# Fitting a helical minibinder to an FMN reductase

The site posed a problem of mixed chemistry: nonpolar side chains lay among glutamines and charged residues, so a binder had to cover greasy surface without stranding polar groups away from water. The target was an NADPH-dependent FMN reductase family protein from Bacillota. All structures and binding effects described here were computed, and none was measured.

Target sequence: MTKKIGILVGSLRKDSLNKIVAKQLAELFPADYTVSFIEIGDLPVYNEDLEIDGVESYNRFRKEMKEQDAYIFITPEYNRGMPASLKNAIDVGSRPWGESVWPGKPVLVGSVSPAGISGALANHQIRQSLVFGDSPVMAQPELYIDASKAIGEDGKVVPASVGFLQTIADSFVAFINKNSN

Starting binder: GPPTAEELAEFEALMERHRKQFERHLQEMLEEFQGEDALTEEDIQAFKDWFEEFMEEERENFFASFQ

The two are predicted to dock like this:
């Protein structure tokens, strides 16, 4: 049976460094994995009052997330924290009460930043949030990408970093199998 | 209606487990990020402040689920 992985990218810019890394990572999974990108930019900021009339994008997001076997978060770091886009997606996915998408789904969290610790604070905030949401979160290897070193002058991920991303993909496949069986 | 005593006790136990897990996680980060990659005092304080806000939000959500 083909496994499905949904990638959430915190940077909404069309040409973001986070999207470059996420796209490279997506290509490194085995052929029996379907890796897709989950739109989060159309989610209104979560507000319980919006549940009264319903929100089509919330329903689309929750349905797509429930269809995945595992999730990958690729995050920038803004002001020492996760971007509002990913915080909002985590909130939307946790609701309605009793129907959270997070419990039991294996998660990989990665950060991409040109800053010194490569987005480590945003990375660990997301890990902590998903642990609270009862997701199995892959602890090691850790995925931090220093964009100033990992992306060459041609705008592509350099070979050494592709090798590292391959190790991450292989480890996450093993993690998915351990937490799905 | 308000949570039962059992529901409240289970929630408080959950919050305590997550606080202890956060403290271990922060310690592991401090051991991991050293030297040129060391977390600054501002980095550490920001992560602690984020966690306290996160916990307060989860407490608010817990009580709201009983209304």

The binder had 67 residues, with two helices joined by a loop; every residue numbered above 67 below belongs to the target. Each round made replacements in the incumbent, the best design up to that point.

## Round 1: H25D and D43R

On the binder's first helix, H25 lay against target H124 and hydrogen-bonded to it. On the second, D43 formed a salt bridge with R80 and touched L121. Against the incumbent, the double replacement likely lost heavily on binding.

D25 still touched H124 and hydrogen-bonded to Q128, while R43 paired with E77 and met I117 and L121. Binder E42 and A46 both lost R80, suggesting that a nearby positive charge was disruptive, although neither replacement was tested alone.

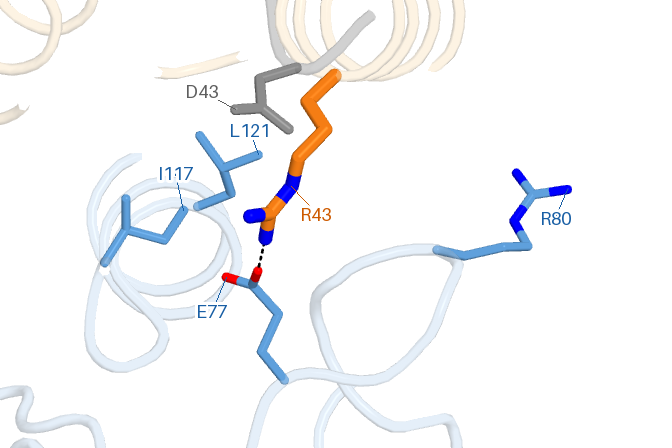
D43R near target E77, R80, I117 and L121, with the old side chain gray, the new one orange and target residues blue. Throughout, dashed lines are the polar contacts of just the one model drawn; the text counts only contacts that most of the models share.

## Round 2: N61E

Late in the second helix, N61 hydrogen-bonded to target R95 and rested against R95 and W97. My guess from the models was that N61E left binding about unchanged, and the incumbent stayed.

E61 kept W97 and formed a salt bridge with R95, but also approached the acidic D91. Attraction and repulsion may have cancelled.

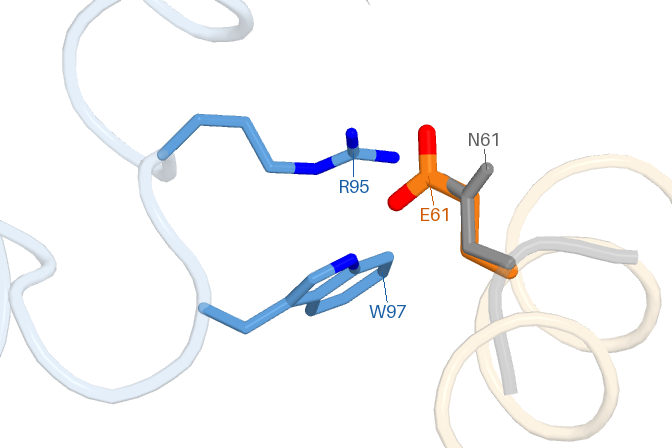
N61E beside target R95 and W97.

## Round 3: W50R

W50, midway along the second helix, covered target M82, Q125 and Q128. Introducing W50R sharply decreased the binder's predicted affinity.

The variant could not be placed reliably on the target. A flexible, charged arginine was probably a poor substitute for the broad indole ring.

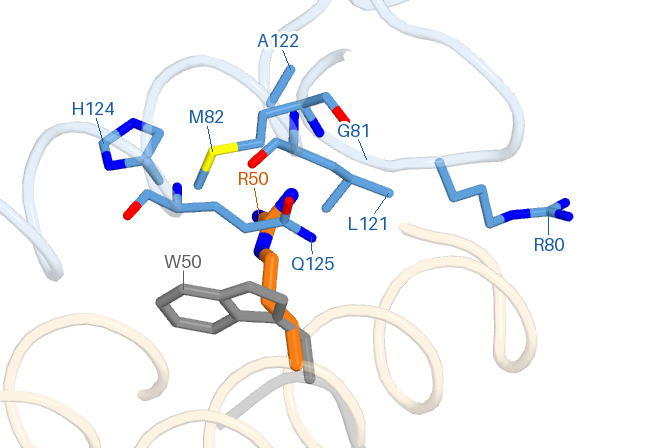
W50R overlaid on the earlier design's pose, near target M82, L121, H124 and Q125.

## Round 4: T40W

Loop residue T40 only grazed target R80. The T40W variant was predicted to engage the target far less strongly than the incumbent did.

W40 found no lasting partner, so contacts did not explain the loss. Threonine often caps the start of a helix, and may have done so here.

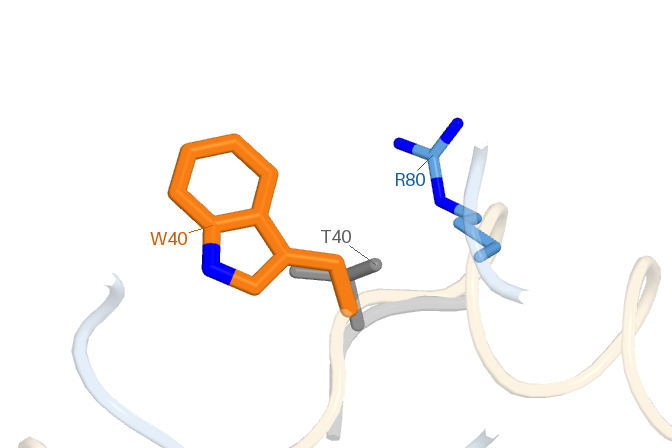
T40W near target R80.

## Round 5: F33L

F33, in the loop, sat against target I117, A120 and Y144. Against the incumbent, F33L likely tied on binding, and it was not kept.

L33 retained only Y144, but binder L39 reached L121 and Q21 reached V131. These additions may have offset the smaller side chain.

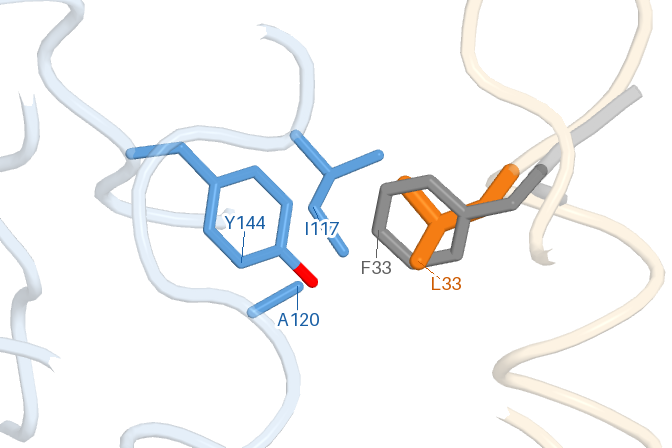
F33L with target I117, A120 and Y144.

## Round 6: E58D

E58, on the second helix, leaned on target F132. My reading of the prediction was that E58D weakened binding.

D58 held no consistent contact. Binder F51 picked up F132, but M15, H18 and Q21 each lost an interaction. Aspartate, one methylene shorter, probably offered the ring too little hydrocarbon.

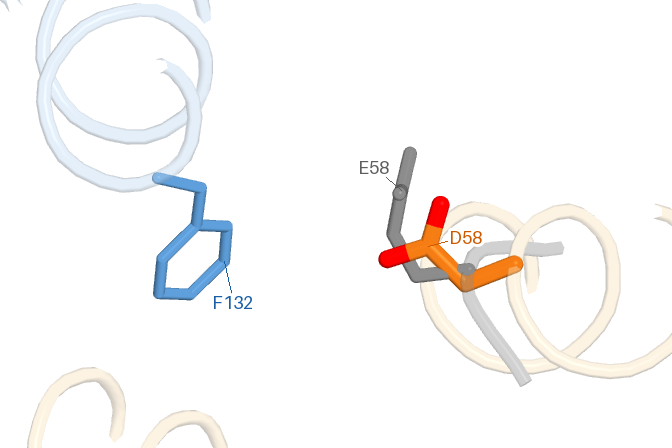
E58D beside target F132.

## Round 7: H18Q

H18, on the first helix, touched target V131 and F132. Introducing H18Q increased the computed affinity, and the variant became the incumbent.

Q18 kept F132 and hydrogen-bonded to Q128 through both side chain and backbone. Binder M29 gained A120 and L121, while Q21 and H25 lost hydrogen bonds and F22 left Q128. An amide can both donate and accept, which plausibly suited the target's glutamine.

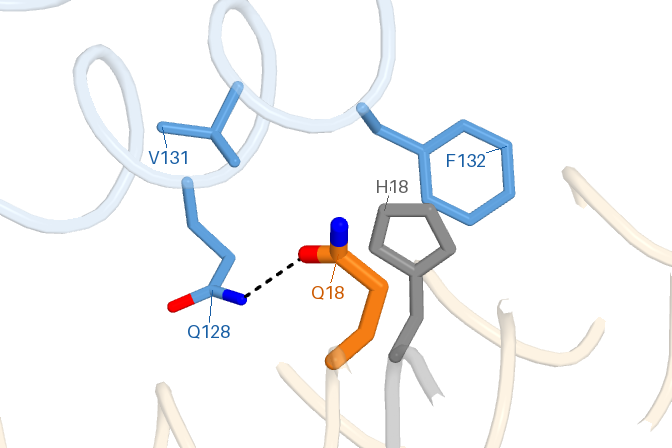
H18Q with target Q128, V131 and F132.

## Round 8: F33A and F54R

F33 covered target I117, A120 and Y144, while F54, on the second helix, met Q128, S129 and F132. In the model, this variant engaged the target much less strongly than the incumbent did.

No dependable binding geometry emerged. Stripping aromatic rings from two separate patches probably cost too much nonpolar contact, though the share of each was unresolved.

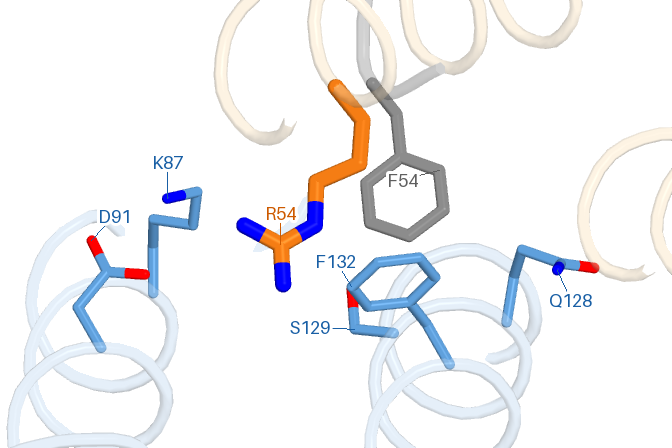
F54R near target K87, D91, Q128, S129 and F132.

## Round 9: F47L, F54Y and N61I

Along the second helix, F47 touched target L121, H124 and Q125, F54 touched Q128, S129 and F132, and N61 touched W97. Against the incumbent, the trio likely lost on binding by a wide margin.

L47 gave up Q125, Y54 gave up Q128, and I61 merely brushed R95 and W97. Binder S65 also left W97. Packing seemed to loosen along the helix, with no single cause isolated.

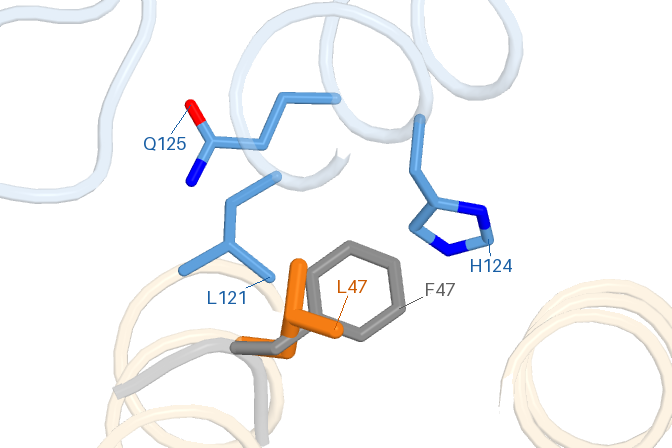
F47L with target L121, H124 and Q125.

## Round 10: F33A, W50M and N61S

F33 lay on target I117, A120 and Y144, W50 on M82, Q125 and Q128, and N61 on W97. My guess from the calculation was that these replacements greatly weakened binding.

The modelling yielded no trustworthy placement. All three side chains had shrunk, presumably leaving too little surface to bury.

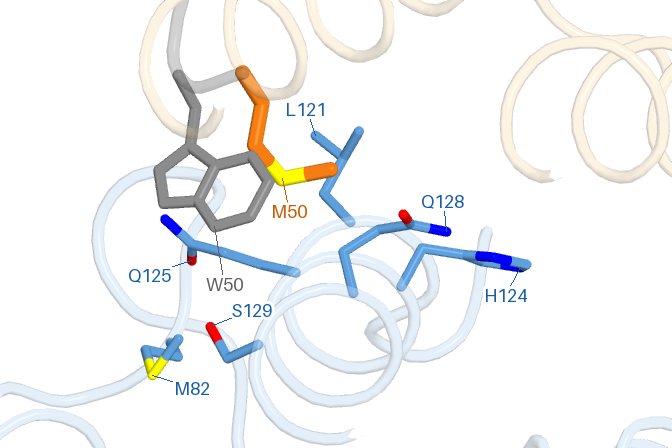
W50M near target M82, H124, Q125 and Q128.

## Round 11: Q21Y and E58M

Q21, on the first helix, touched target V131, and E58 touched F132. Introducing Q21Y and E58M increased the predicted affinity, and both joined H18Q in the incumbent.

Y21 spanned Q128 and V131, while M58 stayed on F132. A broader ring and an uncharged chain may each have suited this largely nonpolar patch, but their effects were not separated.

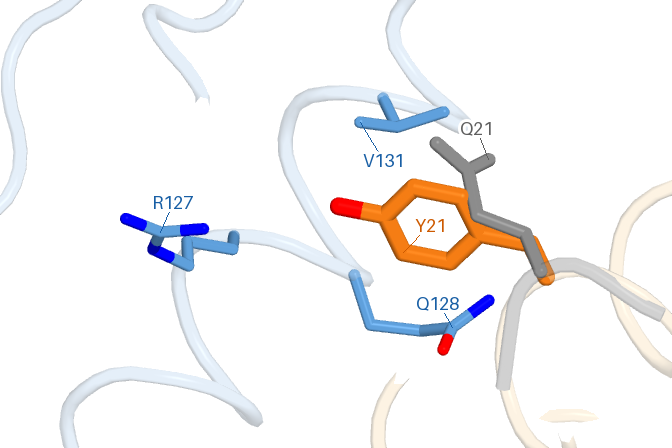
Q21Y with target R127, Q128 and V131.

## Round 12: L14I and Q18Y

Both first-helix residues touched target F132, and Q18 also hydrogen-bonded to Q128. The variant was expected to engage the target less strongly than the incumbent did.

I14 scarcely reached F132. Y18 lay against V131 and F132 and hydrogen-bonded to the V131 backbone, but the bonds to Q128 vanished, and binder F51 and F54 also left that residue. Either uncovering Q128 or isoleucine's different branching could have been responsible.

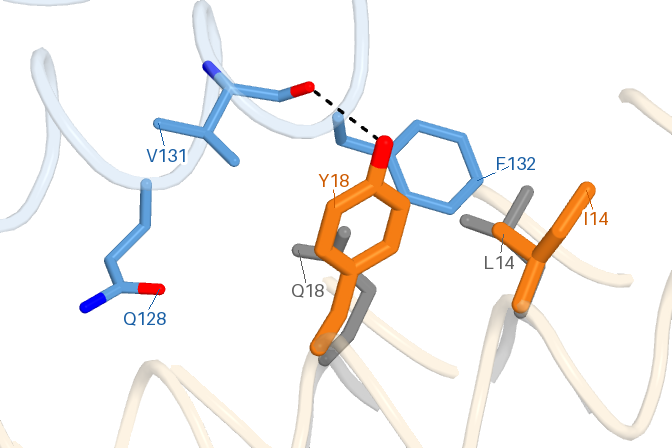
Q18Y and L14I with target Q128, V131 and F132.

## Round 13: R24E and W50F

R24, on the first helix, had no regular target partner, while W50 covered Q125 and Q128. Against the incumbent, the pair likely lost on binding.

E24 also stayed clear of the target. F50 touched M82, Q125 and Q128, and binder D43 lost its packing against R80. The smaller ring may have filled the space less well, although the charge reversal could also have affected the binder's helix.

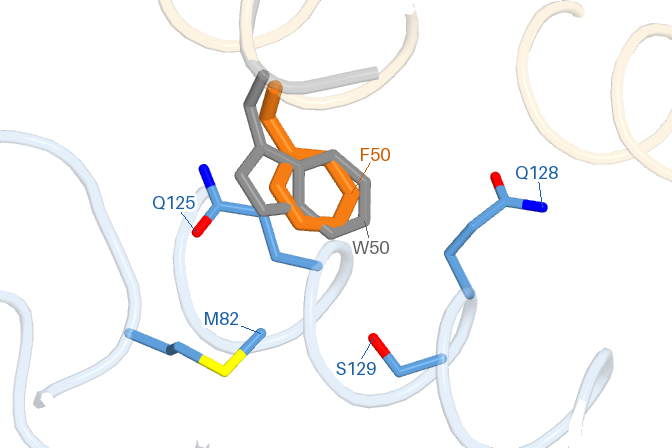
W50F with target M82, Q125, Q128 and S129.

## Round 14: D43P, A46M and N61Y

On the second helix, D43 formed a salt bridge with target R80 and touched L121, A46 touched R80, and N61 touched W97. I judged from the prediction that the combination weakened binding severely.

P43 and M46 still met R80, and Y61 met W97, but position 43 lost its salt bridge and L121. Binder D37 also left G116. Losing the acid was one plausible cause, alongside backbone strain from proline or added bulk elsewhere.

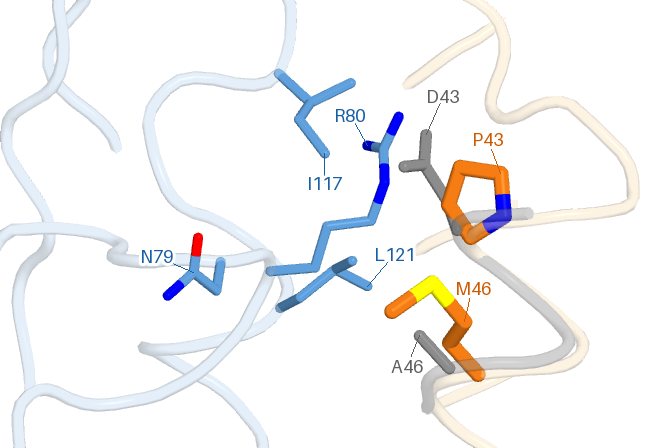
D43P and A46M near target N79, R80, I117 and L121.

## Round 15: F47M

F47 rested on target L121, H124 and Q125. Introducing F47M left the modelled affinity essentially unchanged, so phenylalanine stayed.

M47 kept L121 and H124 but not Q125. New hydrogen bonds from binder Y21 to R127 and from H25 to H124 may have balanced the packing lost here and at M29 and D37.

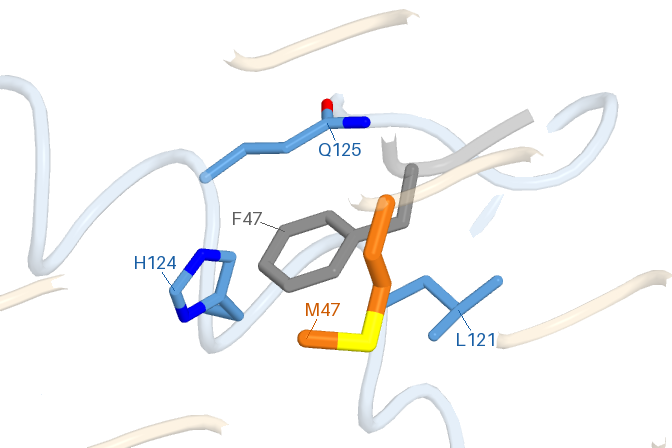
F47M with target L121, H124 and Q125.

## Round 16: D43G and W50S

D43 paired with target R80 and touched L121, while W50 lay over Q125 and Q128. The variant was computed to engage the target far less strongly than the incumbent did.

Its position on the target was too uncertain to assign contacts. The acid and the indole had gone together, and glycine may also have destabilized the helix.

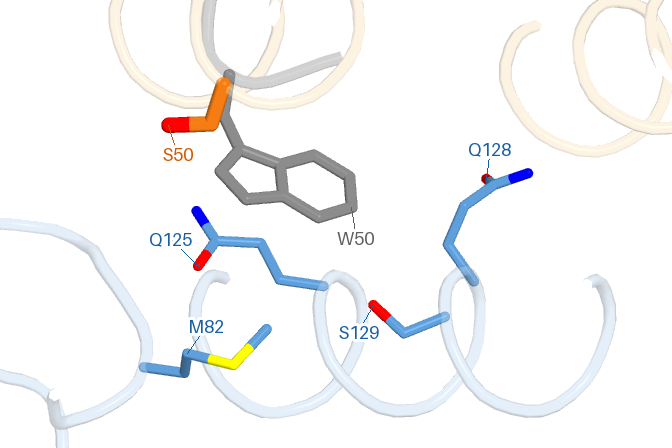
W50S overlaid on the earlier design's pose, near target M82, Q125, Q128 and S129.

## Round 17: H25S, D37N and M58K

H25 touched target H124, loop residue D37 touched G116, and M58 touched F132. Against the incumbent, the trio likely won on binding, and it was kept.

All three contacts survived, and S25 added a hydrogen bond to Q128. Binder F22 returned to Q128 as F54 left it, and Q18 traded its own backbone's bond for one to the Q128 backbone. The small hydroxyl may have improved this polar network while lysine's methylenes covered F132, but no replacement could be credited alone.

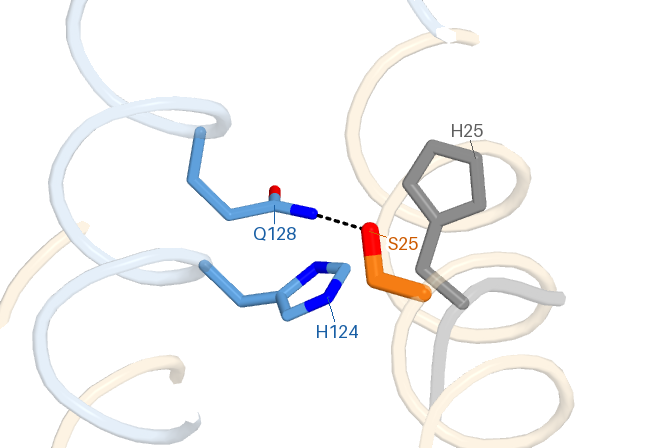
H25S with target H124 and Q128.

## The resulting design

The best design carried H18Q, Q21Y, H25S, D37N and E58K, the last by way of methionine. It was predicted to bind far better than the starting binder, with a confidently modelled interface.

Final binder: GPPTAEELAEFEALMERQRKYFERSLQEMLEEFQGENALTEEDIQAFKDWFEEFMEEKRENFFASFQ

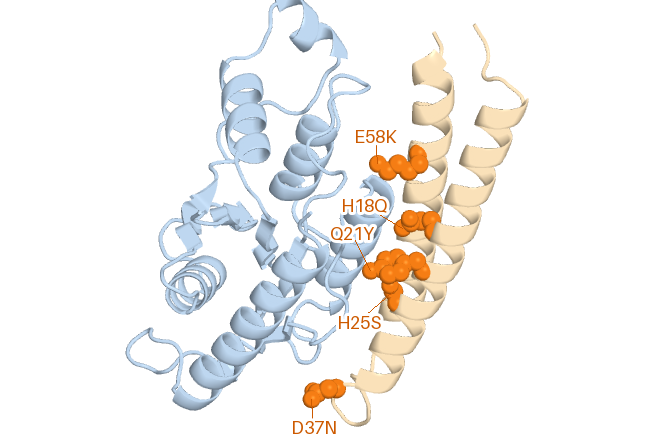
The final complex, with the target pale blue, the binder pale orange and side chains that differ from the start as orange spheres.

## What this target wants from a binder

The predictions favored a core of large nonpolar side chains: binder M29, F33 and F47 around target A120 and L121, W50 over Q125 and Q128, and F54 against S129 and F132. Leucine at 33 and methionine at 47 were tolerated without gain. Every variant lacking W50 fared worse, although only arginine was tested alone.

Around that core, they favored designs with neutral hydrogen-bonding partners for target Q128 at binder positions 18 and 25, an aromatic ring at 21, and a side chain at 58 long enough to reach F132, where length seemed to matter more than charge. Of the retained replacements, only H18Q was isolated. At the edges, acidic E42 and D43 paired with target R80, and N61 and S65 lay against W97.

The predictions argued against shortening position 58 to aspartate or putting tryptophan at loop position 40. Less directly, through combined replacements, they also discouraged removing the acid at 43 and exchanging the core rings for small or charged side chains.